# A minibinder on a Chloroflexota HIT domain-containing protein

The surface this binder covers, on a HIT domain-containing protein from Chloroflexota, is built from loops and helices. A hydrophobic patch of leucine, valine and aromatic side chains lies between acidic residues, and the 72-residue minibinder lays its β-strands across it. All structures and binding effects described here are computed, not measured.

Target sequence: METMWAPWRSSYVTNIASKEEGKTKRGCVFCSALEAENDLDRFIIHRSENAFVILNLYPYNNGHMLVIPNQHVSTLDELDRSVLHELMDLVVKAQHVLLQTYSPQGINVGLNMGSAAGAGIDQHLHFHVLPRWSADSNFMTTVGKTRVIPESLDESWRKIRENWDKS

Starting binder: DDYVTIPLSSPYGPPYQVSDDKQIGPWSYIAINKKTGEAIYRTIINTEYKDDDGEWMQDIEIERYEFKVKLN

Folding the sequences together gives this model.
């Protein structure tokens, strides 16, 4: 186990520490994710002209996706109507892909604006699209202090990306 | 099921508190392809903090190490 930590992990941490080369990279994980050159490194499912789709790094259920405008804006009225249409097209496709990938009993789609609405990062708006099963809230309450995610994000990314590309 | 996932920490474990305005919430796993032995070690480190203007910020670091295990 410990030998798996050393060579690549040290290099990555050193590179992060040296990212102080005169730029400020902080504050918005979605802007940072958009800049990634490798989609798998940030679990990006799809990039469109003015929006992108990623896996939530702290998912409620397997396949929890976020649909996000490229623009760093906090409210819907800051977006052009064409971008709003693009976002909704991606939300529709995301739920179709979840139906194909996980056969869930339901789909939640939601948007939180402002800190009181439960937005973790309230400065960059994002739509939640996630699968639901009727027992998942009772199971999570029973095990509630520790969530069990049976699927890795790497596996979720592969499955979802495959079905995204086919449809 | 082509994969086995070995959780090394929970994504919902207690956050590491640096100060009243800063915390870190790491989680980790190993994902192993059962057919090939190709494996990925992942660590996700979430740091939430307030900047000098009092706004909440979030930095995410994602580490990925690829390695291979023997399937015996």
């Amino acid at each position: 186990m410990e030998t798996m930590w050393a060579p690549w992990r040290s290099s990555y941490v050193t590179n992060i520490a040296s990212k102080e080369e005169g730029k400020t990279k902080r504050g918005c994980v979605f802007c940072s994710a958009l800049e990634a050159e490798n989609d798998l490194d940030r679990f990006i499912i799809h990039r469109s002209e003015n929006a992108f789709v990623i896996l939530n790094l702290y998912p409620y259920n397997n396949g929890h996706m976020l649909v996000i405008p490229n623009q760093h804006v906090s409210t819907l009225d800051e977006l052009d109507r064409s971008v709003l249409h693009e976002l909704m097209d991606l939300v529709v496709k995301a739920q179709h892909v979840l139906l194909q990938t996980y056969s869930p009993q339901g789909i939640n789609v939601g948007l939180n604006m402002g800190s009181a609405a439960g937005a973790g990062i309230d400065q960059h708006l994002h739509f939640h699209v996630l699968p639901r099963w009727s027992a998942d809230s009772n199971f999570m309450t029973t095990v509630g202090k520790t969530r069990v995610i049976p699927e890795s994000l790497d596996e979720s990314w592969r499955k979802i990306r495959e079905n995204w590309d086919k449809s | 099921d082509d994969y086995v996932t070995i959780p090394l920490s929970s994504p919902y474990g207690p956050p590491y508190q640096v100060s009243d305005d800063k915390q870190i919430g790491p989680w980790s796993y190993i994902a192993i392809n059962k057919k090939t032995g190709e494996a990925i070690y992942r660590t996700i480190i979430n740091t939430e903090y307030k900047d000098d203007d009092g706004e909440w910020m979030q930095d995410i670091e994602i580490e990925r190490y690829e390695f291979k295990v023997k399937l015996n």

Each round makes replacements in the current lead, the best design so far, beginning with the starting binder. Residues belong to the binder unless identified as the target's.

## Round 1: R42K+M57A

R42 forms a salt bridge with target D154, hydrogen-bonds to the backbone of target L40 and rests against target F43. M57 lies on target G27. Of the two, the current lead and the variant, the better predicted binder is the lead. The variant has no reliable pose. Lysine keeps the charge but may not bridge both polar partners as arginine's broad guanidinium does, and alanine offers less packing surface.

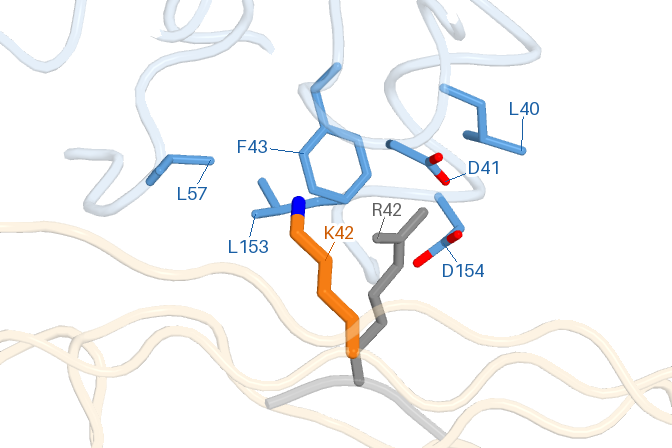
R42K (old side chain gray, new orange) overlaid on the earlier pose near target L40, F43 and D154 (blue). Dashes in these pictures mark polar contacts in a single prediction; only those that persist from model to model count as bonds in the text.

## Round 2: I44H+R64F+Y65E

I44 packs against target L57 and Y58, R64 pairs with target D41, and Y65 has no steady partner. The variant's predicted engagement with the target fades, and it is dropped. Its placement is uncertain, but a polar ring on a hydrophobic patch and a forfeited salt bridge are both plausible costs.

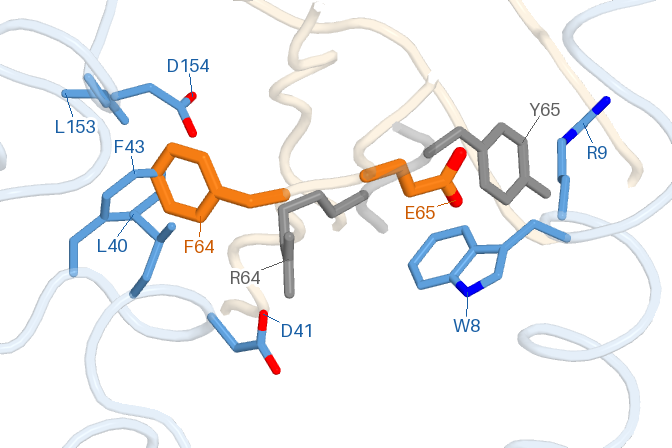
R64F and Y65E overlaid on the earlier pose near target W8 and D41.

## Round 3: I40Q+F67Y

I40 rests against target D154, while F67 makes no lasting contact. By the model's reckoning, the variant is a weaker binder than the current lead, with no dependable pose. Glutamine could in principle hydrogen-bond to aspartate, but isoleucine's branched shape may better support the strand.

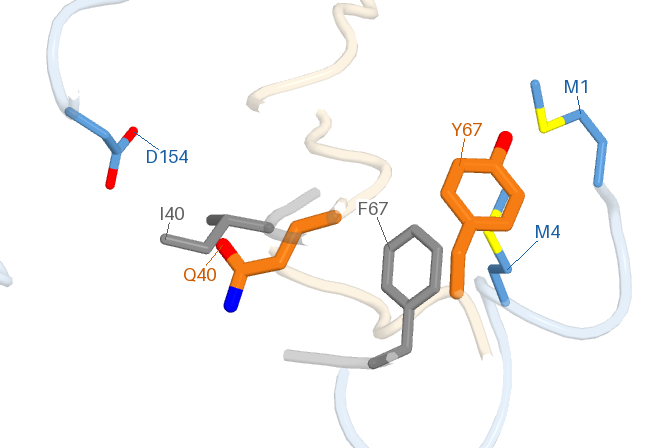
I40Q and F67Y overlaid on the earlier pose near target M1, M4 and D154.

## Round 4: R42H+R64Y

These arginines form salt bridges with target D154 and D41, respectively. Between lead and variant, the prediction favors the lead. The variant's position is unresolved, though neither tyrosine nor a mostly neutral histidine is likely to replace a positive charge beside an acid.

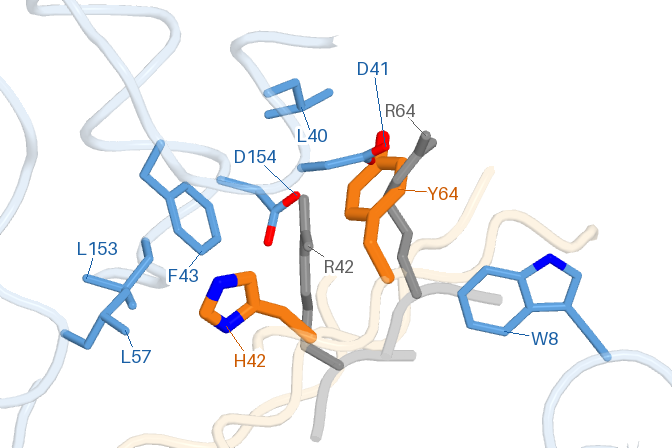
R42H and R64Y overlaid on the earlier pose near target D41, F43 and D154.

## Round 5: I60T+E63D

I60 sits against target V29 and L57, and E63 has no regular contact. Engagement with the target is expected to weaken, so the lead stays. No trustworthy pose emerges. Threonine keeps the branching but brings a hydroxyl to a nonpolar patch, which may be the cost.

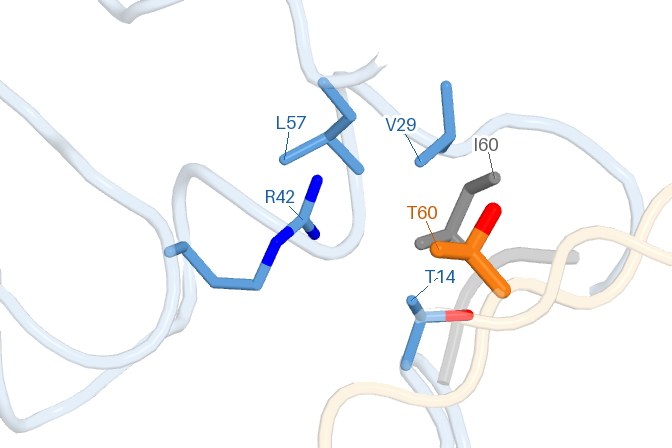
I60T with target T14, V29 and L57.

## Round 6: R42M+I62E

R42 ties together target L40, F43 and D154, and I62 covers target L57. The model rates the variant a weaker binder than the current lead and cannot place it with confidence. Methionine has none of arginine's hydrogen-bond donors, and a carboxylate probably suits a leucine surface poorly.

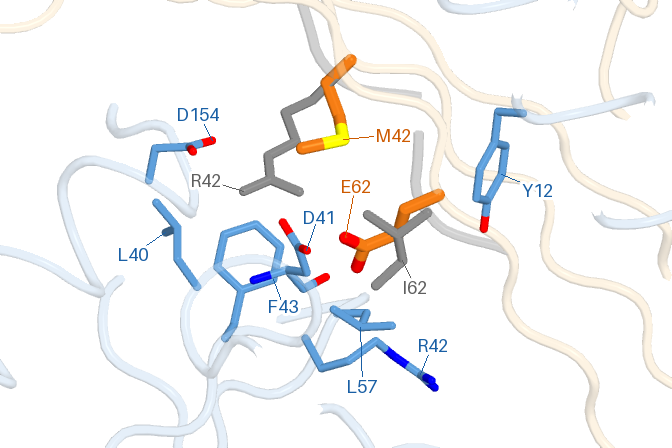
R42M and I62E overlaid on the earlier pose near target F43, L57 and D154.

## Round 7: I30V+R64Q

I30 has no steady target contact, while R64 pairs with target D41. Of the two designs, the current lead is predicted to bind better. The variant's pose is in doubt. Neutral glutamine cannot keep the salt bridge, although valine might also disturb the binder's own packing.

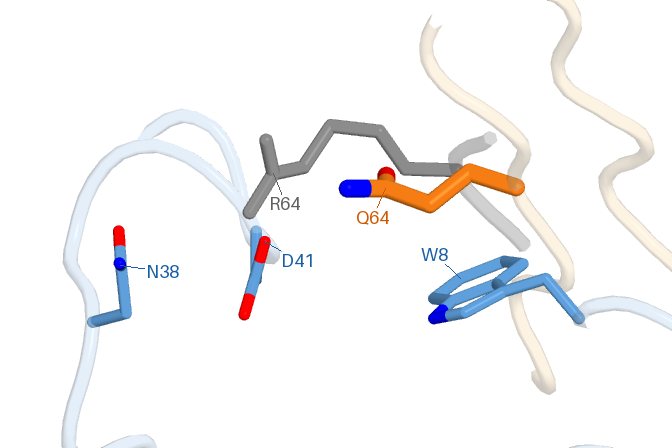
R64Q overlaid on the earlier pose near target W8, N38 and D41.

## Round 8: G25F+E63K

G25 hydrogen-bonds through its backbone to target Y58, and E63 has no stable partner. Predicted engagement remains about steady, and the lead is kept. The pose shifts: F25 only grazes target Y58, I44 leaves that ring, and K63 finds no partner. A new backbone hydrogen bond from D1 to target E155 and packing of R64 on target L40 may compensate.

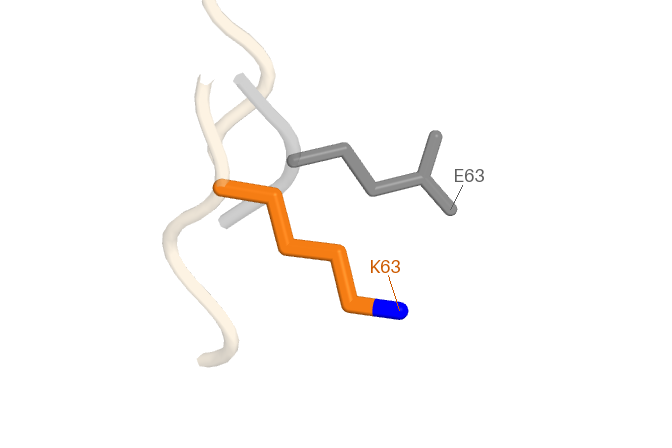
E63K with the old binder overlaid on the new pose and no target residue close enough to draw.

## Round 9: Y29W+Y49R

Y29 lies on target S152 and hydrogen-bonds to target D154 and the backbone of target L153. Y49 makes no consistent contact. As modelled, the variant binds more weakly than the current lead and has no convincing pose. Tryptophan is bulkier and lacks the hydroxyl, so it may not fit this small polar network.

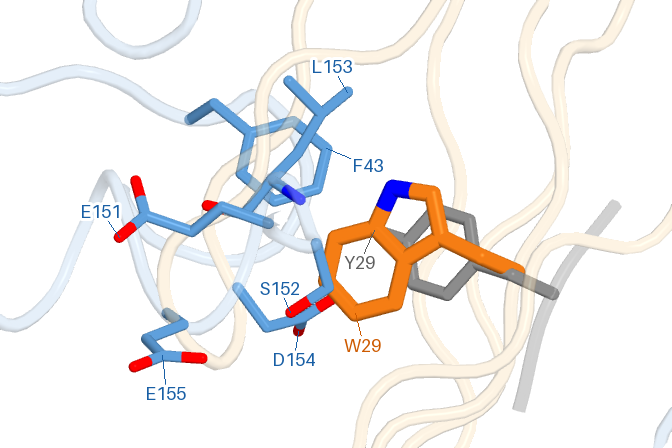
Y29W overlaid on the earlier pose near target S152, L153 and D154.

## Round 10: Y3V+Y12V

Y3 rests on target E155. Y12 packs against target R147 and hydrogen-bonds to the backbone of target P59. The better predicted binder of the pair is the current lead. The variant cannot be reliably placed, and valine is probably too short to reach either tyrosine's partners.

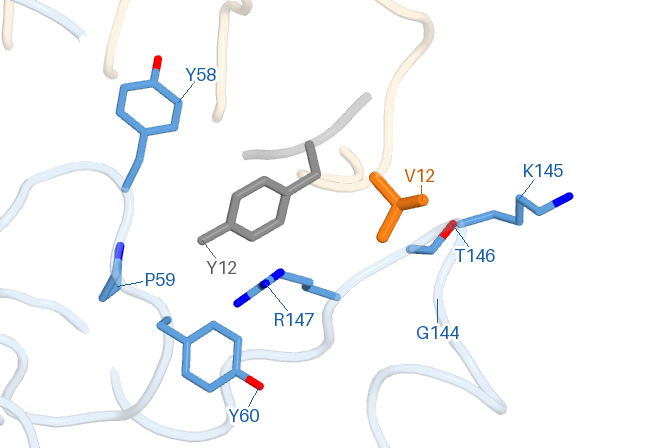
Y12V overlaid on the earlier pose near target P59 and R147.

## Round 11: A31N+E66D

A31 just brushes target S152, and E66 has no steady contact. Predicted engagement intensifies, and the variant becomes the current lead. In a shifted pose, N31 hydrogen-bonds to target R158 and Y3 packs against the same arginine. D66 remains unpartnered, so the new amide is the likelier contributor, though it is not tested alone.

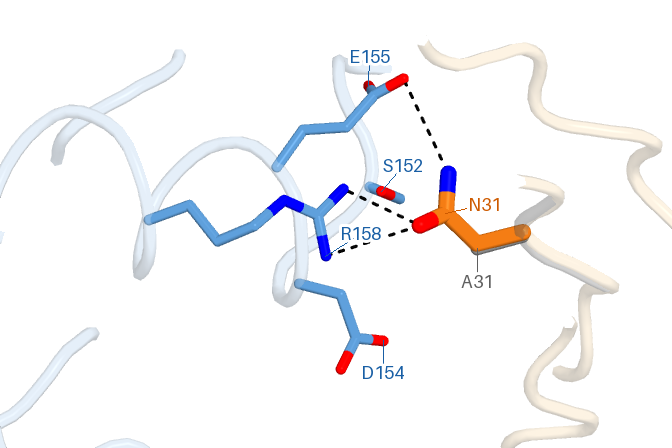
A31N near target S152 and R158, with the old binder overlaid on the new pose.

## Round 12: Y3F+D59E+R64Y

Y3 now lies against target R158, D59 grazes target G27, and R64 pairs with target D41. By the model's reckoning, the variant is a far weaker binder than the current lead, which stays. No credible pose results. The other two replacements are conservative, which casts suspicion on the loss of R64's charge.

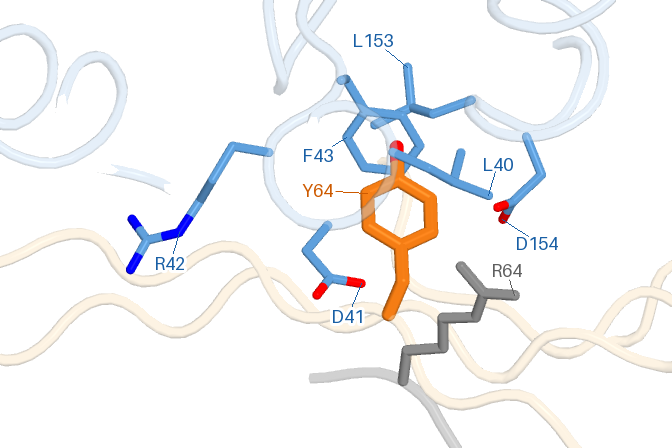
R64Y overlaid on the earlier pose near target L40 and D41.

## Round 13: G25K+E61D+E63R

In the current lead, G25 only skims target Y58, and neither glutamate has a steady contact. Of the two designs, the variant is the better predicted binder and takes over as lead. The pose moves, and K25 makes a backbone hydrogen bond to target Y58. D61 brushes target Y12 and V13, and R63 target S10 and Y12. Meanwhile W27 leaves target Y58, I44 loosens from target L57, and N31 loses its hydrogen bond. These mixed contacts do not readily explain the gain.

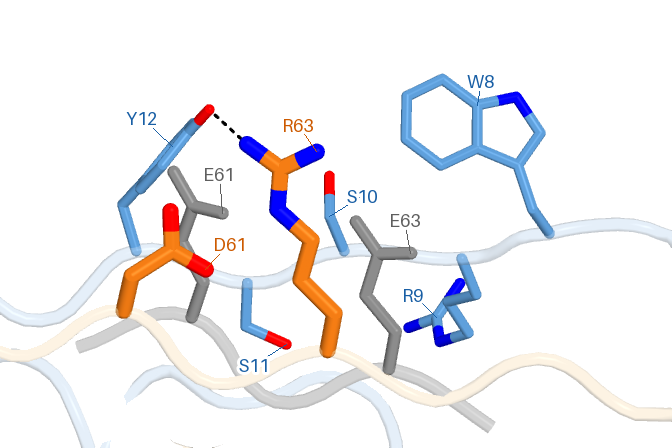
E61D and E63R with target S10, S11 and Y12.

## Round 14: E55Q+R63L

E55 has no steady partner in this pose, and R63 lightly touches target S10 and Y12. Computed engagement is about unchanged, so the lead stays. Q55 packs against target I121, while L63 has no lasting contact. W27 trades target P59 for target Y58 and the backbone of target L57, and N31 regains target R158. Added contacts need not improve a prediction.

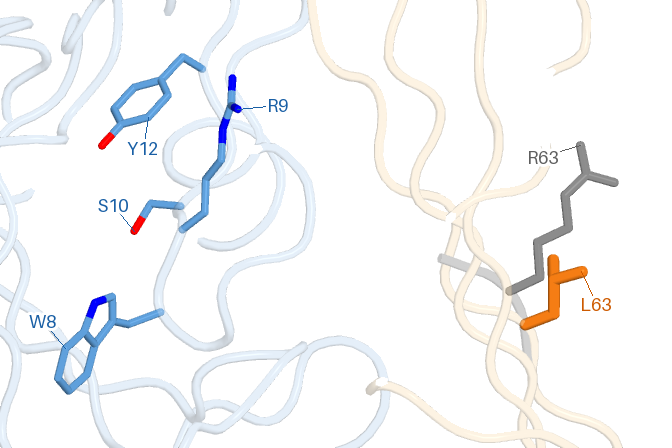
R63L with target S10 and Y12.

## Round 15: I62H+R63M+D66L

I62 packs against target R42 and L57, R63 grazes target S10 and Y12, and D66 grazes target A6. The model judges the variant a weaker binder than the current lead, and it is set aside. H62 hydrogen-bonds to the backbone of target D41 and meets target F43, while M63 and L66 find no partners. The binder's Y12 slips off target P150. As with I62E, giving up nonpolar cover of target L57 may be costly.

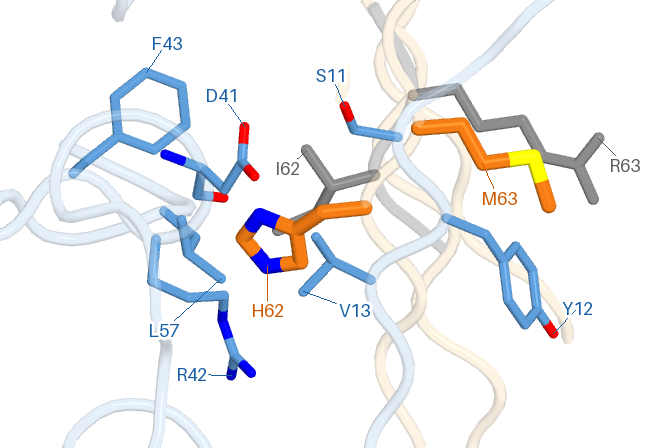
I62H and R63M with target Y12, D41, F43 and L57.

## Round 16: R42Y+I44L

R42 still holds target L40, F43 and D154, while I44 lightly touches target F43, Y58 and L153. Of the two designs, the current lead is by far the better predicted binder. The variant has no reliable placement. Losing the salt bridge seems the larger disruption, although leucine may also fit differently.

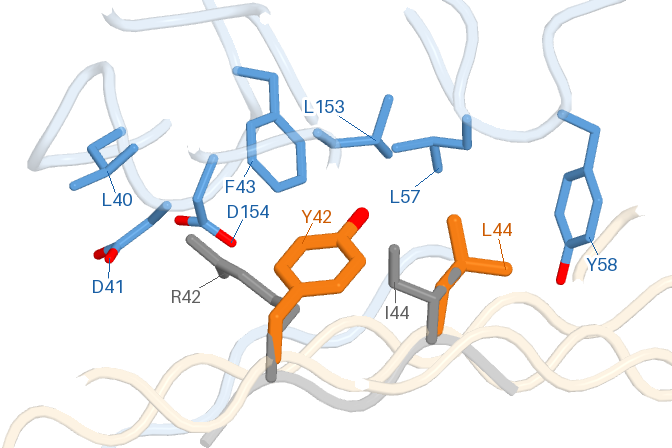
R42Y and I44L overlaid on the earlier pose near target F43, Y58 and D154.

## Round 17: Y3D+P11Q+Y12L

Y3 lies on target R158 and P11 on target Y58. Y12 packs against target P150 and hydrogen-bonds to the backbone of target P59. Predicted engagement fades sharply, and the lead is retained. The pose is uncertain, but losing both aromatic rings and the proline's stiffening of the loop could account for the drop.

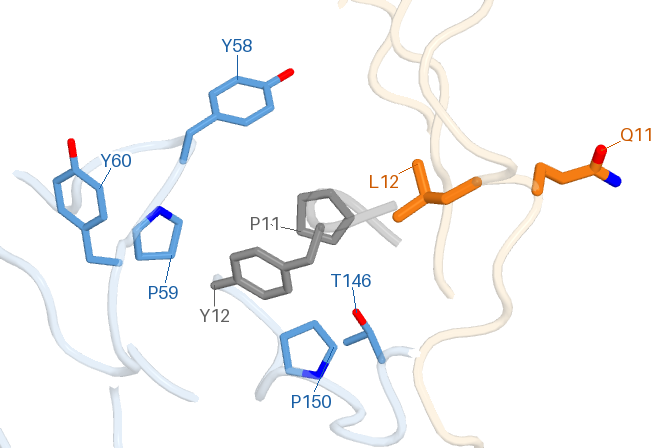
P11Q and Y12L overlaid on the earlier pose near target Y58, P59 and P150.

## Round 18: N46G+E48M

N46 rests against target Y58, and E48 has no steady contact. By the model's reckoning, the variant is a far stronger binder than the current lead and replaces it. G46 makes a backbone hydrogen bond to target Y58, while M48 has no regular partner. Removing the side chain may let the strand approach the tyrosine more closely. W27 and N31 also recover their contacts, but the same recovery brings no gain in round 14.

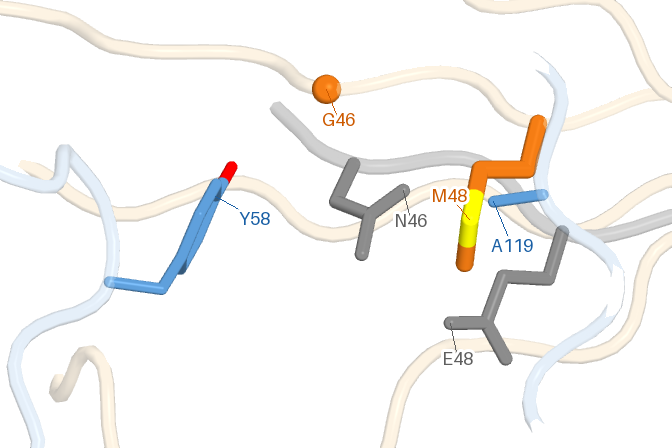
N46G and E48M with target Y58 and A119.

## The final design

The best design carries G25K+A31N+N46G+E48M+E61D+E63R+E66D. It is predicted to bind far better than the starting binder, with a confidently modelled interface.

Final binder: DDYVTIPLSSPYGPPYQVSDDKQIKPWSYININKKTGEAIYRTIIGTMYKDDDGEWMQDIDIRRYDFKVKLN

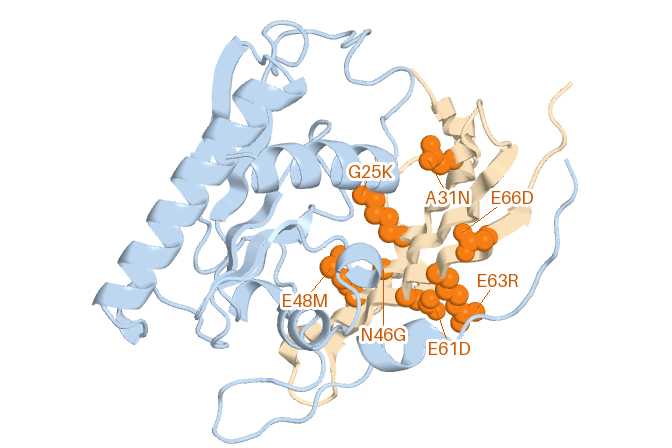
The final complex, with the target pale blue, the binder pale orange and side chains that differ from the start as orange spheres.

## What this target wants

Every round combines replacements, so preferences at single positions are inferences. At the center, the predictions favor hydrophobic cover of target V29, L57 and Y58, supplied by W27, I44, I60 and I62. Target Y58 also takes hydrogen bonds from the binder's backbone at positions 25 and 46, with glycine favored at 46.

Around this patch, they favor R42 and Y29 against target D154, a hydrogen-bonding amide at 31 for target R158, and tyrosines at 3 and 12 for packing on target R158, R147 and P150. Arginine at 64 also appears worth keeping, although its salt bridge with target D41 is not among the final contacts. Position 63 seems more tolerant.

The predictions argue against replacing R42 or R64, putting polar side chains in place of the interface isoleucines, or exchanging the tyrosines at 3, 12 and 29.